Designing a minibinder for a dinitrogenase iron-molybdenum cofactor biosynthesis domain-containing protein

The target is a bacterial dinitrogenase iron-molybdenum cofactor biosynthesis domain-containing protein.

Target sequence: MKVAIPRFAEDVAPCFEHSATIAIFTIKGGRLVDQVDFTVQSREELDRVRLLRDQGVDTLICGGVQDVFEDLLRAAGINVVSWVSGNIADLLERFINGELVPGTGRLGKKTNGASSFDT

Starting binder: MKITFEDRPEFGIIHAMLELDDGEKVFAVYNYDTKEIERFVYDGFPQFENVILEELLENFSEEQREIIEEFFKLIEEHI

Predicted complex (target, then binder):
């Protein structure tokens, strides 16, 4: 199973479609066995979707993502866990353990401050 | 307090991360051509899309505004 995470330093990047680096993790038997980082400098936002498809990515774990790209990823058969934040290693561990859920912060546009993400 | 930048000139934007002394992290995706903040995340919550700084600040406490203003000052100085 391959999991992609757009990265900014040790954290998930705040934006999938403009991210510079996408880490692709290979998980076998519930264990991380490989990691390959891809640098994407293309101004073509769709090249990131194509990269994930061409690399056989099963799941994208990302921060912010526009609806059009999320729809394209799902149409390509890629599971999307979006609007999460934090340390990549922590997010990946939670994913492997079946504990990672999508963030509720997709209110996104000019949202009211700290209380806008109540469940 | 530590700031990290990642320039994305092909999109006319910059990614920035401010790590506070207590370990909280503030992220911005800033478009320096339009002066729009395309993404903003303060310690995981709240998240914003496509706002200007004046609108963003209305949503934060005075203490948080000082941090956010310093953050964007550092971004502007980097550009």
């Amino acid at each position: 199973m391959k999991v992609a995470i757009p990265r900014f330093a040790e954290d998930v990047a705040p934006c999938f479609e403009h991210s510079a680096t996408i880490a692709i993790f290979t998980i076998k038997g519930g264990r991380l066995v490989d990691q390959v980082d891809f640098t994407v400098q293309s101004r073509e936002e769709l090249d990131r979707v194509r990269l994930l498809r061409d690399q056989g990515v099963d799941t994208l774990i990302c921060g912010g993502v526009q609806d059009v790209f999320e729809d394209l990823l799902r149409a390509a058969g890629i599971n999307v866990v979006s609007w999460v934040s934090g340390n990549i290693a922590d997010l990946l561990e939670r994913f492997i353990n079946g504990e990672l859920v999508p963030g509720t912060g997709r209110l996104g546009k000019k949202t009211n401050g700290a209380s806008s993400f109540d469940t | 307090m530590k700031i990290t930048f990642e320039d994305r000139p092909e999109f006319g934007i910059i990614h920035a991360m401010l790590e506070l002394d207590d370990g909280e992290k503030v992220f911005a995706v800033y478009n320096y051509d339009t002066k729009e903040i395309e993404r903003f995340v303060y310690d995981g919550f709240p998240q914003f899309e496509n706002v200007i700084l004046e609108e963003l600040l209305e949503n934060f406490s005075e203490e948080q505004r000082e941090i956010i203003e310093e953050f964007f000052k550092l971004i502007e100085e980097h550009i």

Every structure and every effect on binding described here comes from computation, not experiment.

1. Problem: In which direction does Glu6→Gly/Phe45→Val/Asn59→Ser push binding? Solution: Downward, by prediction, so the starting binder remains the parent, the design on which new mutations are made. Glu6, in the binder's first strand, lies against target Phe8 and Ala20, while loop residue Phe45 and helix residue Asn59 have no lasting target contact. The variant cannot be placed reliably. Glycine may remove packing and loosen the strand, but the mutations cannot be judged separately.

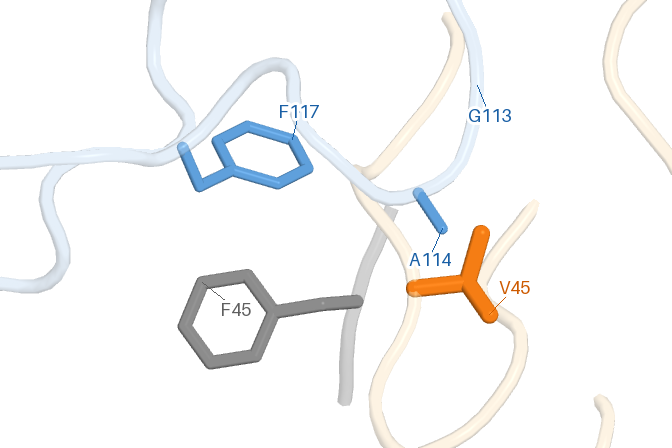
Phe45→Val, overlaid on the parent's pose near target Gly113, Ala114 and Phe117, with the old side chain gray, the new one orange and target residues blue. These views use one predicted model apiece and draw its polar contacts as dashes; some don't hold up in repeat predictions, and the text doesn't count them.

2. Problem: Does Pro46→Tyr leave binding unchanged? Solution: No, predicted binding goes up, and this design becomes the parent. Proline in this binder loop has no regular partner, whereas tyrosine rests against target Gly64 and Trp83. The binder repositions, and its Gln47 and Glu49 leave Trp83. A broad ring probably suits the surface offered by a tryptophan and the exposed backbone of a glycine.

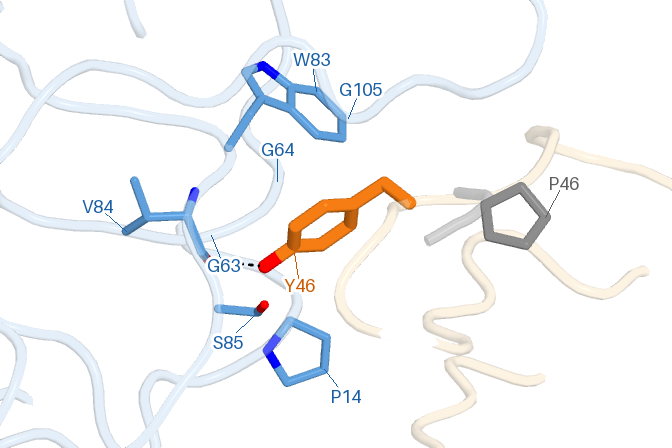
Pro46→Tyr in the new pose, with the old binder overlaid, among target residues including Pro14, Gly64, Trp83 and Val84.

3. Problem: Does Thr4→Ile/Ile13→Met/Gln47→Tyr help or hurt? Solution: It is predicted to help, and all three mutations are carried forward. In the first strand, Ile4 keeps threonine's contact with target Phe8. In the second, Met13 settles against target His18, which isoleucine only grazes. Loop residue 47, previously free, now brushes target Gly108 and Thr111, and binder Arg39 gains a hydrogen bond to the backbone of target Pro14. Better nonpolar packing is plausible, though no single mutation can take the credit.

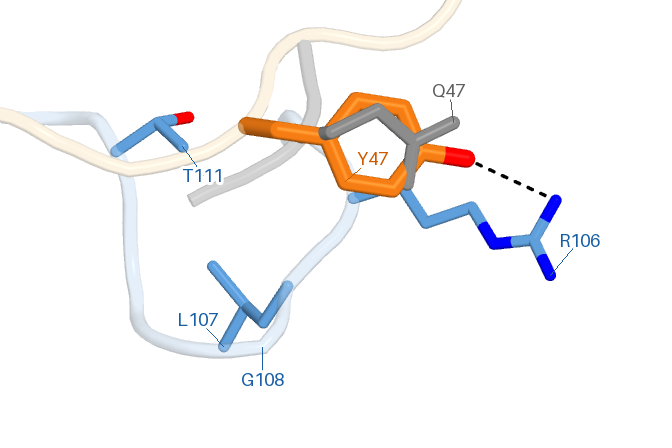
Gln47→Tyr beside target Arg106, Leu107, Gly108 and Thr111.

4. Problem: Is the Glu49→Gln variant a poorer binder than the parent? Solution: No, it is predicted to be about equivalent, and the parent stays. This loop residue trades a glancing contact with target Gln66 for an equally light one with target Gly108. Its negative charge appears to contribute little.

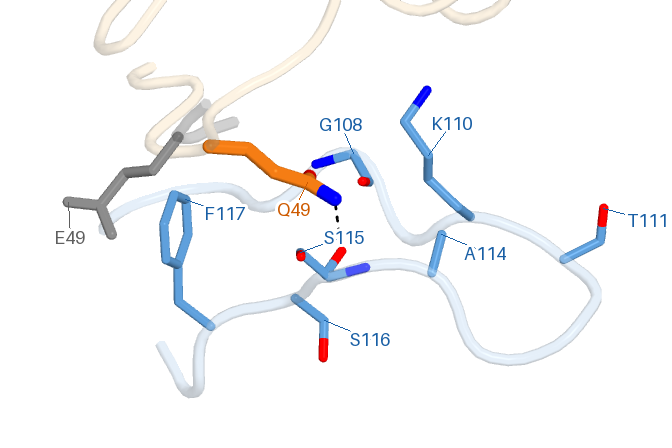
Glu49→Gln near target Gly108, Lys110, Thr111 and Phe117.

5. Problem: What happens to binding with Glu49→Arg? Solution: Predicted binding gets much weaker, and the mutation is dropped. Arginine gives up the light touch on target Gln66 and finds no stable partner. The binder shifts, and its Arg39 loses packing against target Gly64 and hydrogen bonds to the backbone of target Pro14 and Gly64. Those losses may account for the fall, but the contacts do not show why this mutation causes them.

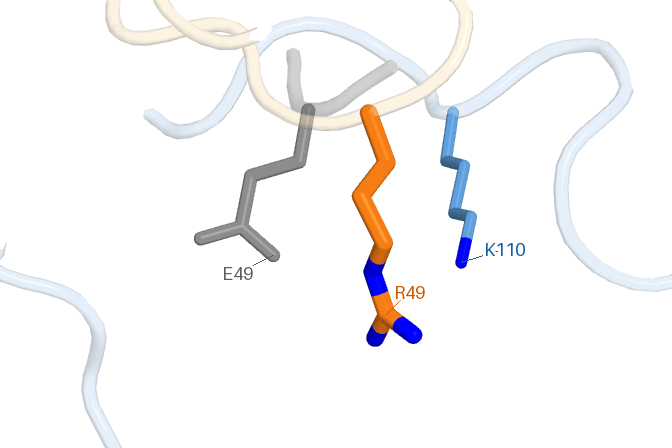
Glu49→Arg near target Lys110, with the old binder overlaid on the new pose.

6. Problem: In which direction does Phe11→Tyr/Glu24→Thr/Tyr47→Leu push binding? Solution: Sharply downward in the prediction, so the parent is kept. Loop residue Phe11 nestles among target His18, Arg43, Glu45 and Arg48. Of these, tyrosine keeps only Arg43, and it hydrogen-bonds to the backbone of target Gln41. Strand residue 24 stays off the interface. Leu47 gains packing against target Trp83 and Leu107 and backbone bonds to target Arg106 and Gly108, but the binder moves and its Arg8 releases the backbone of target His18 and Ser19. The added hydroxyl may fit poorly at position 11, though it is not tested alone.

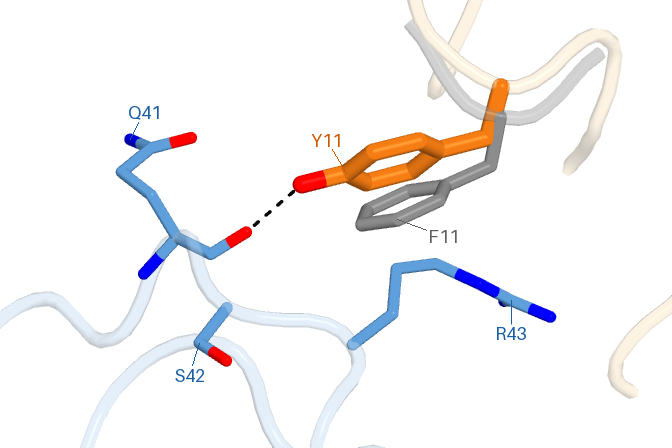
Phe11→Tyr beside target Gln41, Ser42 and Arg43, with the old binder overlaid on the new pose.

7. Problem: Does Arg8→Ser/Arg39→Lys/Val41→Tyr leave binding unchanged? Solution: No, predicted binding falls steeply, and the design is set aside. In the parent, first-strand Arg8 hydrogen-bonds to the backbone of target His18, Ser19 and Val40. Fourth-strand Arg39 bonds to the backbone of target Pro14 and Gly64 and forms a salt bridge with target Glu17, while nearby Val41 skims Pro14. The variant has no trustworthy placement. Neither serine nor lysine can reproduce arginine's fan of hydrogen-bond donors, a likely cost, and the bulkier tyrosine may also crowd the site.

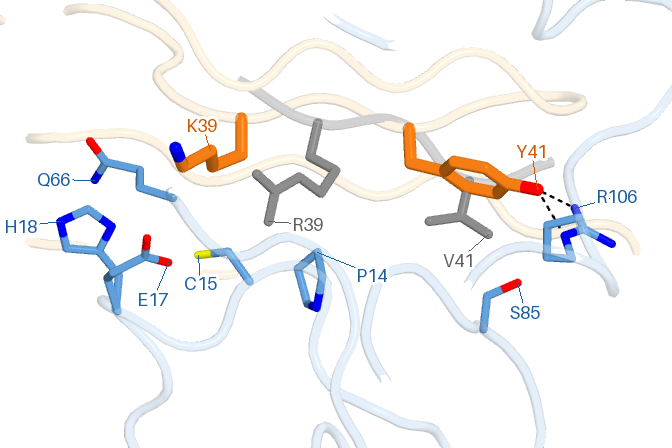
Arg39→Lys/Val41→Tyr near target Pro14, Cys15, Glu17 and His18.

8. Problem: Does Glu10→Asp help or hurt? Solution: It is predicted to hurt, so glutamate stays. Glu10, in a binder loop, lies along target Gln41 and Arg43, while aspartate only grazes these and target Ser42. The charge is the same, so the shorter reach is the likely cause.

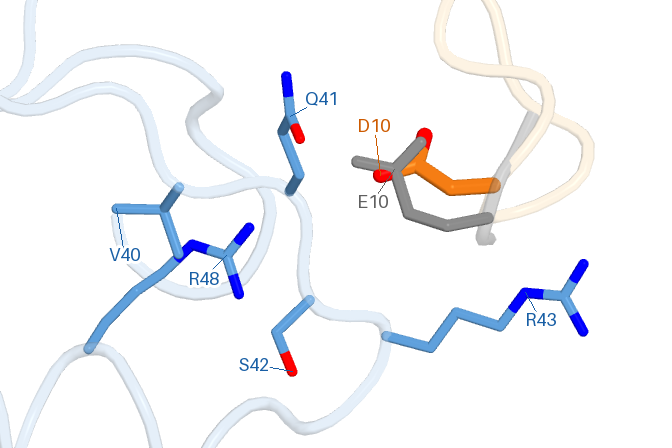
Glu10→Asp beside target Gln41, Ser42 and Arg43.

9. Problem: Is the Arg39→Thr variant a poorer binder than the parent? Solution: Yes, far poorer by prediction, and it is discarded. Threonine still touches target Cys15 but loses the salt bridge to target Glu17 and the bonds to the target backbone. The binder slides, and its Arg8 lets go of target His18 and Ser19. Arginine's length and charge at 39 seem to help hold the whole sheet in position.

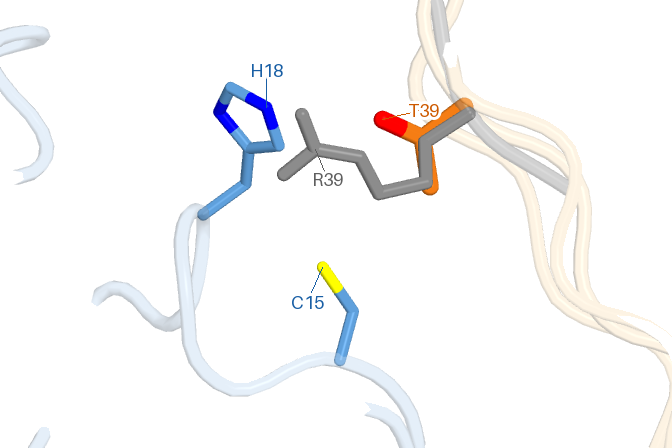
Arg39→Thr near target Cys15 and His18, with the old binder overlaid on the new pose.

10. Problem: What happens to binding with Phe5→Tyr/Glu10→Met/Glu49→Arg? Solution: Predicted binding becomes far weaker, and the parent stands. First-strand Phe5 and loop residue Glu49 lightly touch target Phe8 and Gln66 respectively, while Glu10 lies against target Gln41 and Arg43. No dependable pose emerges for comparison. Methionine removes a negative charge beside a target arginine, but Glu49→Arg alone already fares badly on this parent, so the blame cannot be divided.

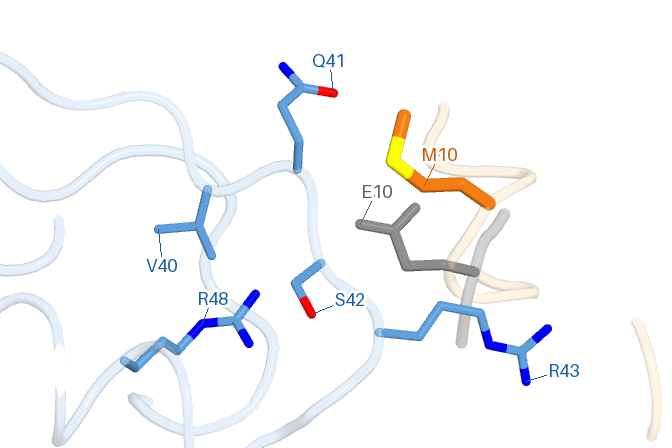
Glu10→Met near target Gln41, Ser42, Arg43 and Arg48.

11. Problem: In which direction does Arg8→Met/Phe11→Ile/Arg39→His push binding? Solution: Far downward, as modelled, and none of the mutations is kept. Met8 retains contact with target Ala20 but loses arginine's bonds to the target backbone. Ile11 leaves phenylalanine's niche for target Gln41, Ser42 and the backbone of Arg43. His39 hydrogen-bonds to target His18 instead of pairing with target Glu17. The displaced binder gains a salt bridge from its Asp33 to target Arg43, which apparently cannot make up for the lost anchors.

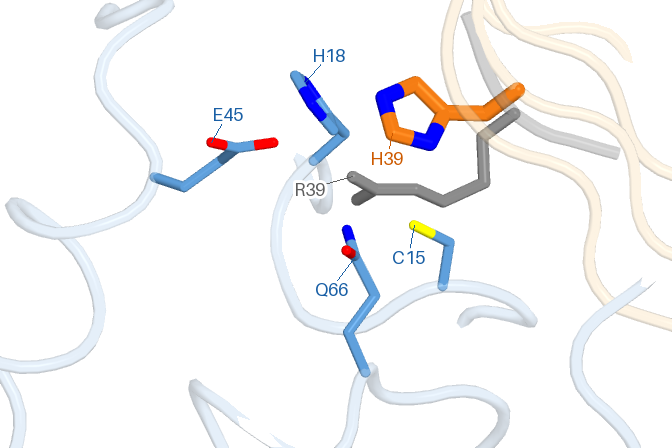
Arg39→His among target Cys15, His18, Glu45 and Gln66, with the old binder overlaid on the new pose.

12. Problem: Does Phe5→Tyr leave binding unchanged? Solution: No, predicted binding goes down, so phenylalanine stays. Either ring at this first-strand position only skims target Phe8. Yet the pose changes, separating binder Arg8 from the backbone of target His18 and Ser19, and binder Glu10 from target Arg43. The local contacts do not explain this, though the hydroxyl might disturb the binder's own packing.

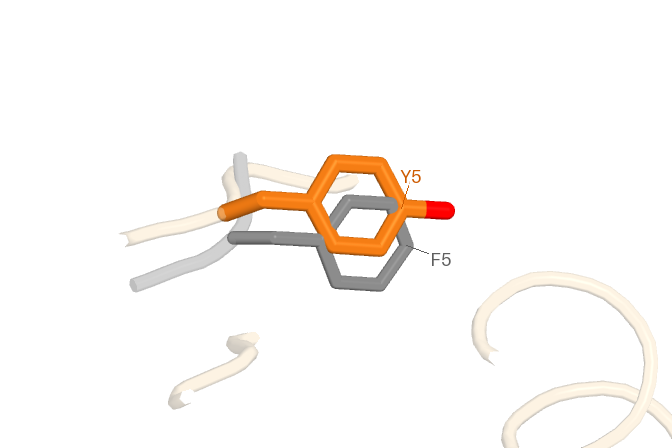
Phe5→Tyr, with no target residue close enough to be drawn.

13. Problem: Does Phe48→Asp help or hurt? Solution: It is predicted to hurt badly and is not retained. The ring of this loop residue rests against target Lys109, whereas aspartate hydrogen-bonds to target Gln66. The binder shifts, and its Glu6, Arg8 and Glu10 lose contacts with target Ala20, Ser19 and Arg43 respectively. Much of a lysine side chain is hydrocarbon, which may explain why a ring suits this spot better than a small acid.

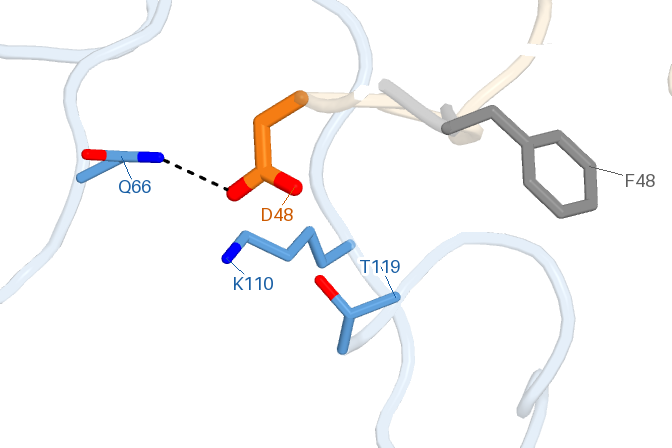
Phe48→Asp near target Gln66, Lys110 and Thr119, with the old binder overlaid on the new pose.

14. Problem: Is the Met17→Arg variant a poorer binder than the parent? Solution: No, it is predicted to bind better and becomes the new parent. At this second-strand position, arginine preserves methionine's packing against target Phe8 and adds salt bridges to target Glu10 and Asp11. Binder Lys25 also pairs with target Glu10, and binder Arg39 reaches target Trp83. A long stem with a positive tip seems well matched to an aromatic ring next to acids.

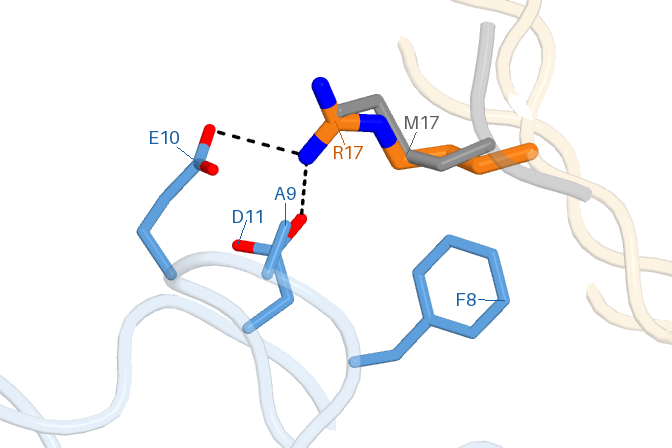
Met17→Arg beside target Phe8, Ala9, Glu10 and Asp11.

15. Problem: What happens to binding with His15→Met/Glu49→Arg/Val51→Thr? Solution: Predicted binding improves, and this design takes over as the parent. Second-strand Met15 keeps histidine's contacts with target Phe8 and His18 and adds target Pro14, perhaps because a flexible nonpolar chain fills the space better. Arg49 exchanges a faint contact with target Trp83 for packing against target Gln66 and a salt bridge to target Asp118. Loop residue 51 stays clear of the target, and binder Arg39 loses its bond to target Gly64. Since Glu49→Arg fares badly on an earlier parent, its effect may depend on its surroundings, or the other mutations may outweigh it.

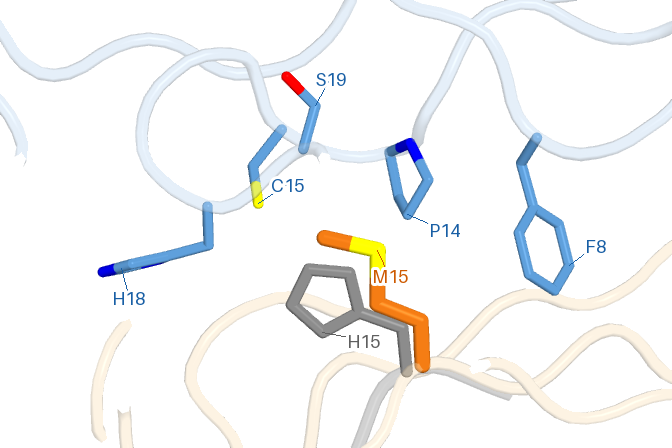
His15→Met among target Phe8, Pro14, Cys15, His18 and Ser19.

16. Problem: In which direction does Arg17→Ala push binding? Solution: Steeply downward in the prediction, so arginine is kept. Alanine still meets target Phe8 but cannot pair with target Glu10 or Asp11. The binder moves, and its Arg8 loses the backbone of target His18 and Ser19. Uncharged methionine here allows those bonds in earlier designs, so lost bulk may matter along with lost charge.

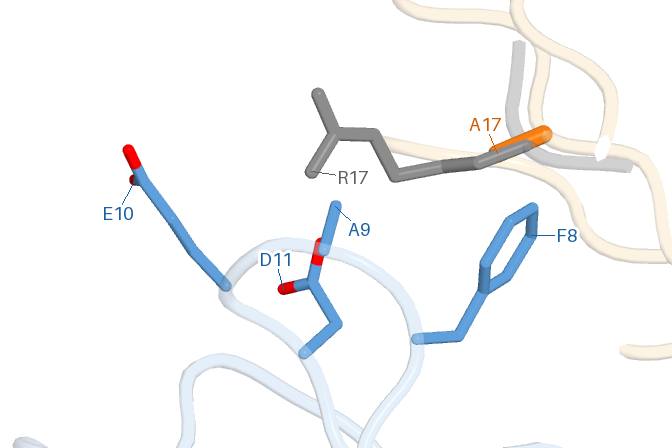
Arg17→Ala beside target Phe8, Ala9, Glu10 and Asp11.

Design 15 is the best overall, with a confidently modelled interface and far better predicted binding than the start. It carries Thr4→Ile/Ile13→Met/His15→Met/Met17→Arg/Pro46→Tyr/Gln47→Tyr/Glu49→Arg/Val51→Thr.

Final binder: MKIIFEDRPEFGMIMARLELDDGEKVFAVYNYDTKEIERFVYDGFYYFRNTILEELLENFSEEQREIIEEFFKLIEEHI

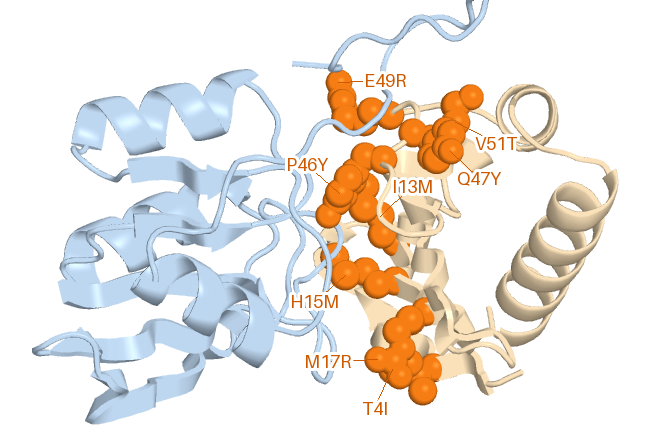
The final complex, with the target pale blue, the binder pale orange and side chains that differ from the start shown as orange spheres.

For this target, the predictions favor a sheet that covers target Phe8, Pro14 and His18 with nonpolar side chains, here binder Ile4, Met13, Met15, Phe27, Val29 and Val41. They favor arginine at binder positions 17 and 39, facing the target's Glu10 and Asp11 and its Glu17 respectively. Binder Arg8 appears to anchor the target backbone at His18, Ser19 and Val40, although it is never mutated alone.

In the binder's loops, the predictions favor tyrosine at 46 against target Gly64 and Trp83, phenylalanine at 48 along target residues 107 to 110, and glutamate at 10 beside target Arg43. Phenylalanine at 11 is also preferred, though only on evidence from combined mutations, and arginine at 49 appears useful only in some settings. The predictions argue against shortening binder residues 10, 17 or 39, putting aspartate at 48 or adding a hydroxyl at 5. New contacts do not compensate in these models when the binder slips and its Arg8 loses hold of the target backbone.